# Minibinder substitutions against a bacterial DUF2007 domain-containing protein

A leucine near the start of a helix was the most distinctive residue of the site on the target, a bacterial DUF2007 domain-containing protein: each helix of the 79-residue starting minibinder reached it. A strand and a short polar loop lay to one side, and the helix continued on the other with a mix of nonpolar and charged side chains. All structures and effects on binding described here were computed, not measured.

Target sequence: MEFVTVYISNGPLGAELVKGRLESAGIPAMLKYESAGRVFGLTVDGLGQVEVLVAKEREHEARELLSSE

Starting binder sequence: MNVDSIVPNYDEGEEFLQNEIRKNSPKDLLKKNLKVAEKFFYKLVNFLEEIKDKKDKEKIKKVLKRFYKVIEEIKKVLQ

The predicted pose of the binder on its target:
């Protein structure tokens, strides 16, 4: 199963909110953190951008949902 | 601890949540948003105690104040 990035957030807060919106529409989503974002004990917001990924077959549906305000 | 990465993260979240409220998003989604928002609010509260620089601490306090207002707005919508 192939996964593709549909959103890039400034950190984990925005990424979790986007994931929640996708999942509320029945689209499973995964978060991909930068490796540096796992620095010891410093994970309040991560240390960089967080990607939101969906299965490739759900890409267009996800992108349309996220653009619909 | 670099506040320059923390502030954009919370600014993005604040804007997202404000948009969800403005667009009258379904209450089930707002309930999930509230849980996420509260989790990150208290993470930042805990982190505030670790910040030593007075200027950085004041920046984070301002972020917390704005973000708390959005949380309270969601709670009002949900009753």
């Amino acid at each position: 199963m192939e996964f593709v990035t549909v959103y890039i957030s400034n950190g984990p807060l925005g990424a979790e909110l986007v994931k929640g919106r996708l999942e509320s529409a029945g689209i499973p989503a995964m978060l991909k953190y930068e490796s540096a974002g796992r620095v010891f004990g410093l994970t309040v917001d991560g240390l960089g951008q967080v990607e939101v990924l969906v299965a490739k077959e759900r890409e267009h549906e996800a992108r349309e949902l996220l653009s619909s305000e | 601890m670099n506040v320059d990465s923390i502030v954009p993260n919370y600014d993005e979240g604040e804007e997202f949540l404000q948009n969800e409220i403005r667009k009258n998003s379904p209450k089930d989604l707002l309930k999930k948003n509230l849980k996420v928002a509260e989790k990150f609010f208290y993470k930042l509260v805990n982190f505030l105690e670790e910040i030593k620089d007075k200027k950085d601490k004041e920046k984070i306090k301002k972020v917390l104040k704005r973000f708390y207002k959005v949380i309270e707005e969601i709670k009002k919508v949900l009753q």

That leucine was target L13. In the starting model, the binder's first helix ran across the site, with binder E12 against target Y7, S9 and N10, binder F16 on target L17, V18 and R21, and binder E20 paired with target R21. The second helix lay against target P12, L13, E16, L17 and R21.

Step 1. Adding N to V at position 2, S to N at position 5 and N to M at position 9 to the starting binder was predicted to make binding tighter. All three lay in the first helix. Binder N2 and S5 had made no lasting contact, whereas V2 rested on target V44 and N5 on target L47. Binder N9 had touched target G11 and hydrogen-bonded to the backbone of L13; M9 gave up that bond but spread over target G11, P12, L13 and L47. Burying more nonpolar surface probably helped, although no substitution could be credited alone. All three were carried forward.

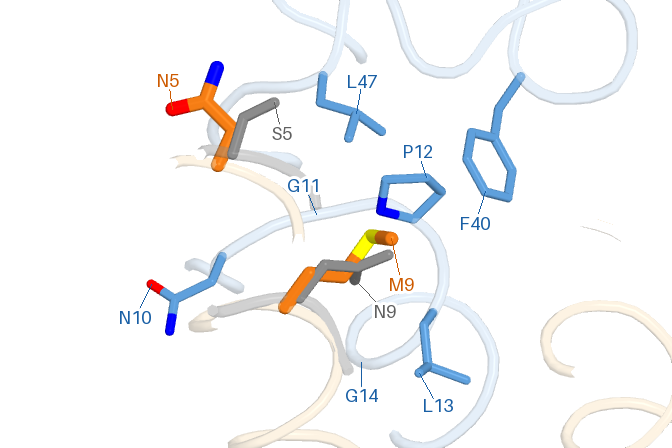
N to M at position 9 and S to N at position 5, with old side chains in gray, new ones in orange and target residues, including G11, P12, L13 and L47, in blue. Throughout, dashed lines are the polar contacts of just the one model drawn; the description keeps to bonds found in a majority of the models.

Step 2. Once F to L at position 16 was made, the modelled interaction with the target was stronger than in the best design so far. Binder F16, in the first helix, had lain against target L17 and V18, and L16 kept both while also reaching target G14. Elsewhere, binder E12 gained packing against target Y7 and a hydrogen bond to target S9, and binder K32 formed a salt bridge with target E23. The smaller leucine may have fitted the shallow surface beside the glycine better, letting its neighbors settle closer. The substitution was kept.

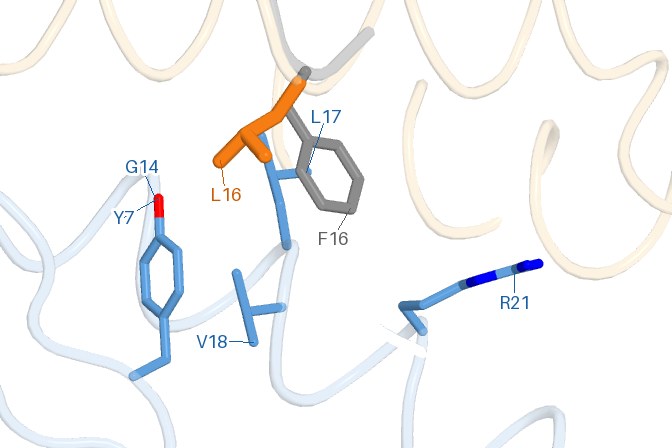
F to L at position 16, with target Y7, G14, L17, V18 and R21.

Step 3. Relative to the best design so far, E to L at position 20 was predicted to disfavor complex formation. Binder E20, in the first helix, had formed a salt bridge with target R21, which L20 only grazed. The backbone hydrogen bond from binder P8 to target N10 also disappeared, as did the contact of binder L29 with target G20, while binder V36 picked up target E16. The likeliest cost was leaving the arginine without its negative partner. E20 was retained.

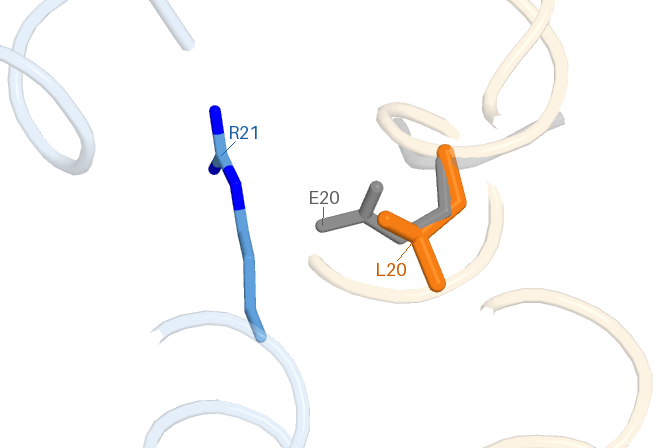
E to L at position 20, with target R21.

Step 4. Adding P to A at position 8, E to L at position 20 and Y to H at position 68 to the best design so far was expected to make binding weaker. In the binder's first helix, P8 had pressed against target N10 and made a backbone hydrogen bond to it, but A8 hardly reached it. Binder L20 again lacked the salt bridge to target R21. Position 68, in the third helix, had no stable contact in either form. Since L20 had been unfavorable alone, it could have accounted for this result. None of the three was kept.

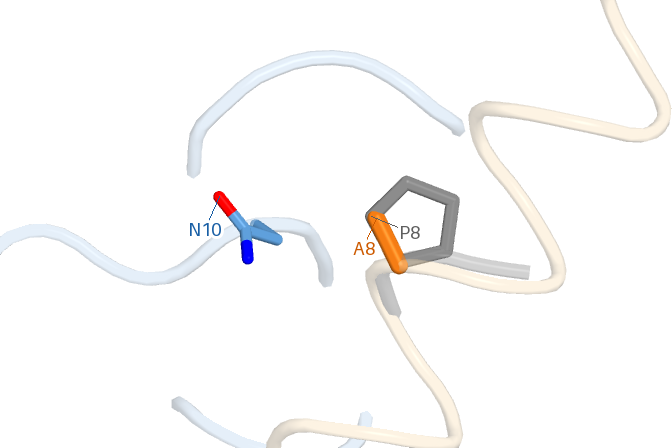
P to A at position 8, with target N10.

Step 5. With E to N at position 15 in place, the computed interaction stayed about as it was in the best design so far. Neither side chain at this first-helix position engaged the target steadily, which probably explained why the charge was dispensable. The salt bridge between binder K32 and target E23 dropped out without an evident penalty. The substitution was not adopted.

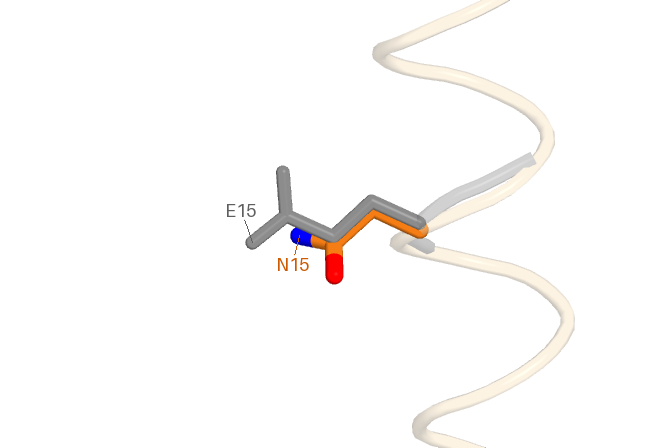
E to N at position 15, with no target residue near enough to be drawn.

Step 6. Compared with the best design so far, N to S at position 33 seemed in the model to leave complex formation largely unaffected. Binder N33, in the second helix, had leaned on target L17, and the shorter serine only brushed it. Binder V36 gained contact with target E16, and binder K32 lost its pairing with target E23. Other binder side chains also covered target L17, which may have made the reduced contact tolerable. N33 stayed.

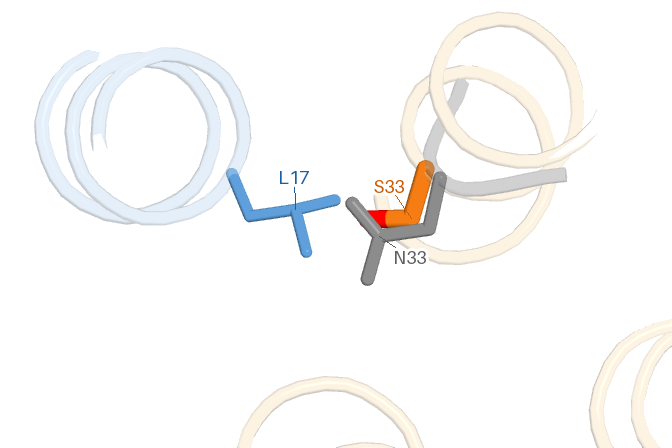
N to S at position 33, with target L17.

Step 7. Adding S to A at position 25, E to R at position 50 and K to R at position 57 was predicted to make binding little different from that of the best design so far. Binder S25, in a loop, had only skimmed target R21, and A25 made no lasting contact. Positions 50 and 57, in the second and third helices, had no steady partner on the target before or after, consistent with even a charge reversal being tolerated. The set was not carried forward.

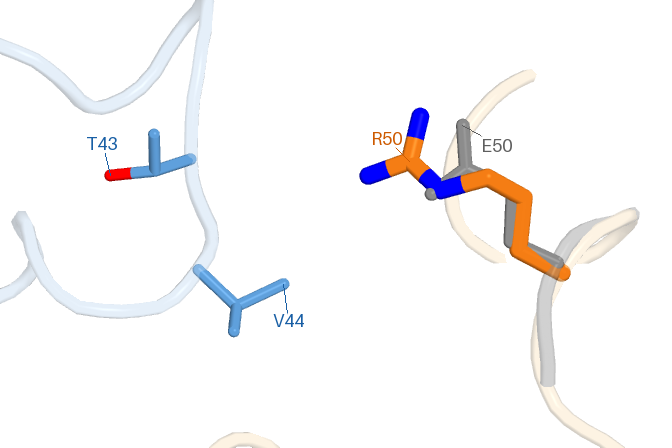
E to R at position 50, with target T43 and V44.

Step 8. Once N to G at position 24, K to R at position 39 and F to Y at position 41 were made, the predicted interaction was preserved much as in the best design so far. In the binder's second helix, R39 formed a salt bridge with target E16 just as K39 had, both being long and positively charged. Loop position 24 and second-helix position 41 made no stable target contact in either form. These substitutions were set aside.

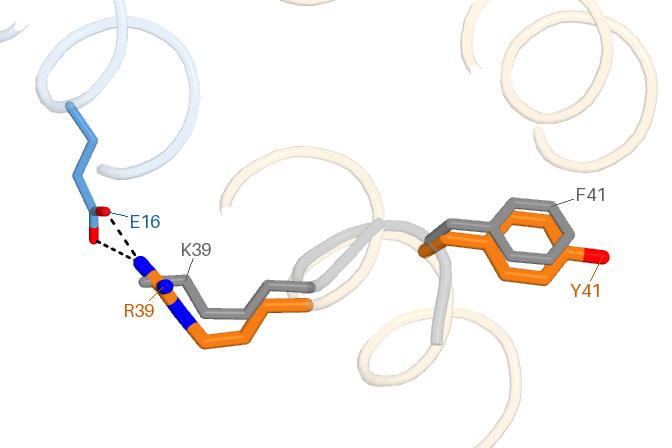
K to R at position 39 and F to Y at position 41, with target E16.

Step 9. Relative to the best design so far, P to A at position 8, Y to F at position 10 and L to G at position 44 appeared to leave predicted complex formation about the same. Binder A8 still lay against target N10 but lacked the backbone hydrogen bond. Binder F10, also in the first helix, kept the tyrosine's contact with target L13 and added target F40. In the second helix, binder G44 lightly touched target F40, where L44 had made no steady contact. Binder E12 lost its hydrogen bond to target S9. New nonpolar packing may have offset the lost polar contacts, but the effects could not be separated, and none of the substitutions was kept.

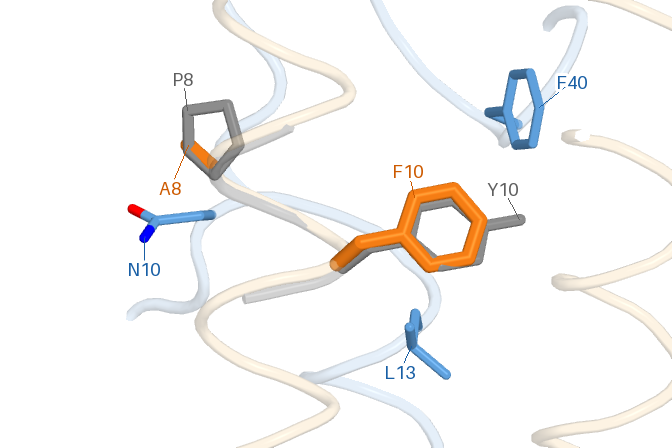
Y to F at position 10 and P to A at position 8, with target N10, L13 and F40.

Step 10. Adding K to R at position 39 alone was expected to leave binding about level with the best design so far. The salt bridge to target E16 persisted, while the backbone hydrogen bond between binder P8 and target N10 was lost. Together with step 8, this suggested that the target glutamate accepted either positive side chain. K39 was retained.

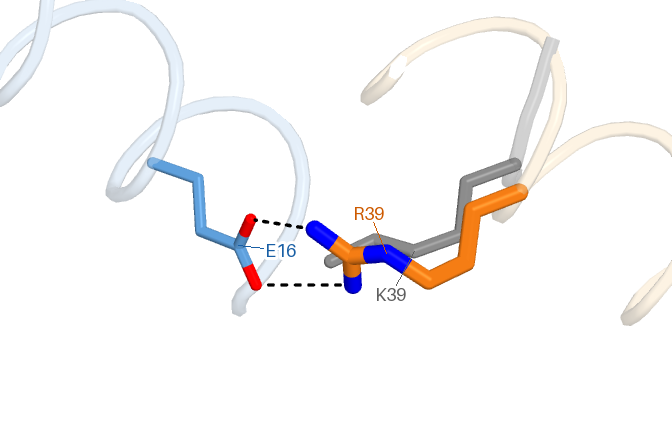
K to R at position 39, with target E16.

Step 11. After N to K at position 5 was made, the modelled interaction remained close to that of the best design so far. Binder N5 by then made only glancing contact with target L47, whereas the longer K5 lay along that loop residue and hydrogen-bonded to its backbone. The added contacts brought no clear benefit, perhaps because fixing a flexible, well-hydrated lysine cost about as much as it returned. N5 stayed.

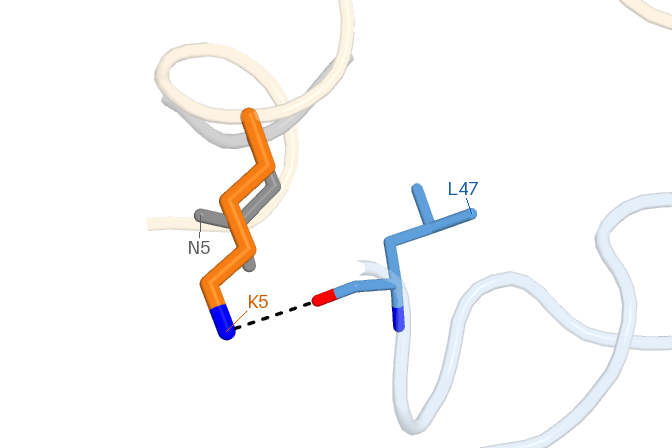
N to K at position 5, with target L47.

Step 12. Against the best design so far, E to I at position 12, G to Y at position 13 and K to V at position 23 were predicted to disfavor complex formation strongly. All lay in the first helix. Binder E12 had nestled against target Y7, S9 and N10, hydrogen-bonding to Y7, S9 and the backbone of N10. Binder G13 had just reached target L13 and L17, and binder K23 had touched target E69 while sitting near the like charge of target R21. The variant could not be placed reliably on the target, so its contacts were unknown. Isoleucine's inability to make side-chain hydrogen bonds and tyrosine's bulk in a glycine's space were both plausible causes. The set was discarded.

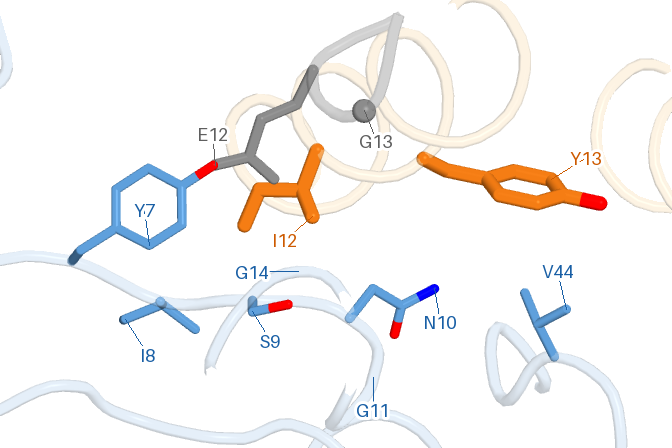
E to I at position 12 and G to Y at position 13, with target residues including Y7, S9, N10 and G14.

Step 13. Adding E to Y at position 12 to the best design so far was predicted to make binding much weaker. Binder Y12 still hydrogen-bonded to target Y7 and now touched target G14, but the glutamate's contacts with target S9 and N10 were gone. Binder P8 also lost its backbone bond to target N10, and binder L16 came away from target V18. A compact carboxylate can accept hydrogen bonds from several directions, which a hydroxyl on a bulky ring apparently could not match here. E12 was retained.

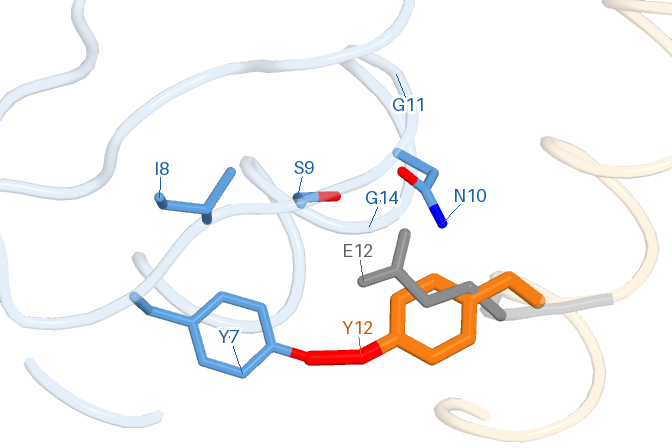
E to Y at position 12, with target Y7, I8, S9, N10, G11 and G14.

Step 14. Once E to D at position 20 was made, the computed interaction was preserved roughly as in the best design so far. Binder D20 maintained the salt bridge with target R21 and also packed against it, and the backbone of binder L16 gained a hydrogen bond to the same arginine. Set beside step 3, this suggested that negative charge mattered more than side-chain length. With no clear gain, E20 stayed.

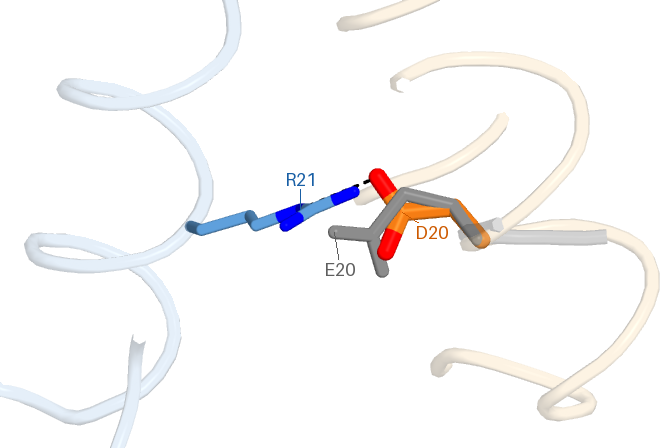
E to D at position 20, with target R21.

Step 15. Relative to the best design so far, N to L at position 33 seemed in the model to disfavor complex formation. Binder L33 kept the contact with target L17 and added target G20, but binder L29 lost its own contact with G20. The hydrogen bonds from binder P8 to target N10 and from binder E12 to target S9 also disappeared. Since the smaller serine had been tolerated, the bulkier leucine may have nudged the binder out of position, though the contacts alone did not settle this. N33 was retained.

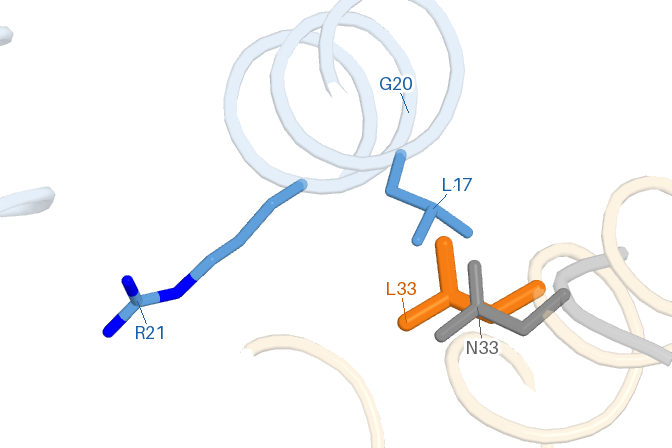
N to L at position 33, with target L17, G20 and R21.

Step 16. Adding E to Q at position 20 to the best design so far was expected to make binding weaker. The salt bridge to target R21 gave way to faint contact between binder Q20 and target L17 and R21, and binder K32 lost its pairing with target E23. Glutamine has nearly the shape of glutamate without the charge. With aspartate tolerated and both neutral replacements unfavorable, charge was the most consistent explanation. The substitution was not kept.

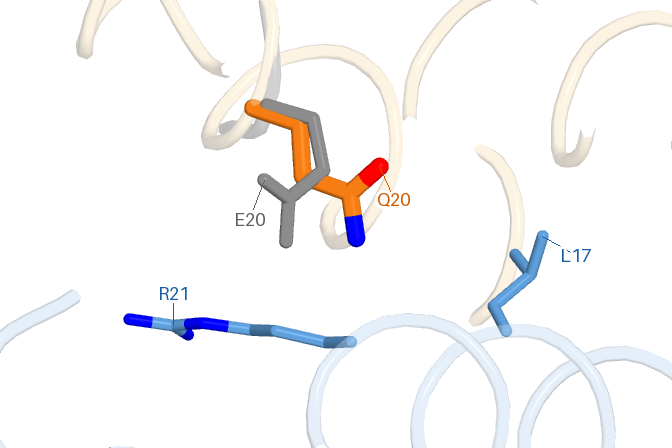
E to Q at position 20, with target L17 and R21.

The best design overall was the one from step 2, carrying N to V at position 2, S to N at position 5, N to M at position 9 and F to L at position 16. It was predicted to bind more tightly than the starting binder, and its interface was modelled with confidence.

Final binder sequence: MVVDNIVPMYDEGEELLQNEIRKNSPKDLLKKNLKVAEKFFYKLVNFLEEIKDKKDKEKIKKVLKRFYKVIEEIKKVLQ

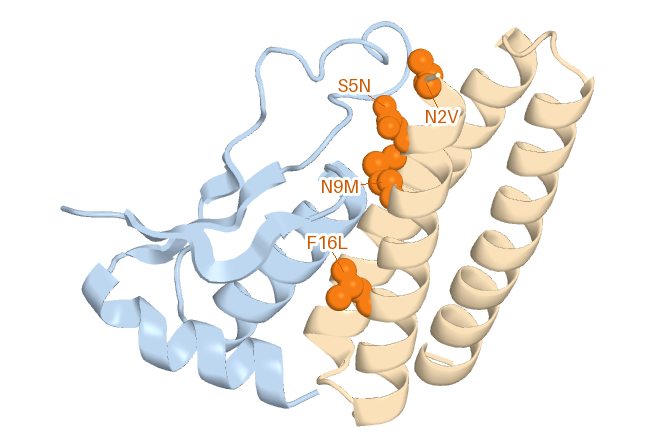
The whole final complex, with the target in pale blue, the binder in pale orange and the side chains that differ from the start as orange spheres.

The predictions favored a binder with an acidic residue on either side of a nonpolar center. Glutamate at binder position 12 met the hydrogen-bonding groups of target Y7, S9 and N10, and glutamate or aspartate at position 20 paired with target R21. Between them, leucine at position 16 suited target G14, L17 and V18 better than phenylalanine. Methionine at position 9, lying over target N10 through L13, was favored as part of a set with binder V2 and N5. Binder Y10, F40 and F67 surrounded target L13 with aromatic rings, although the need for those rings was not tested, and either lysine or arginine at position 39 served target E16.

The predictions argued against neutral side chains at binder position 20, against leucine at position 33, where asparagine or serine sufficed, and most strongly against tyrosine at position 12 or the combination of I12, Y13 and V23. Substitutions confined to positions with little or no target contact made little predicted difference.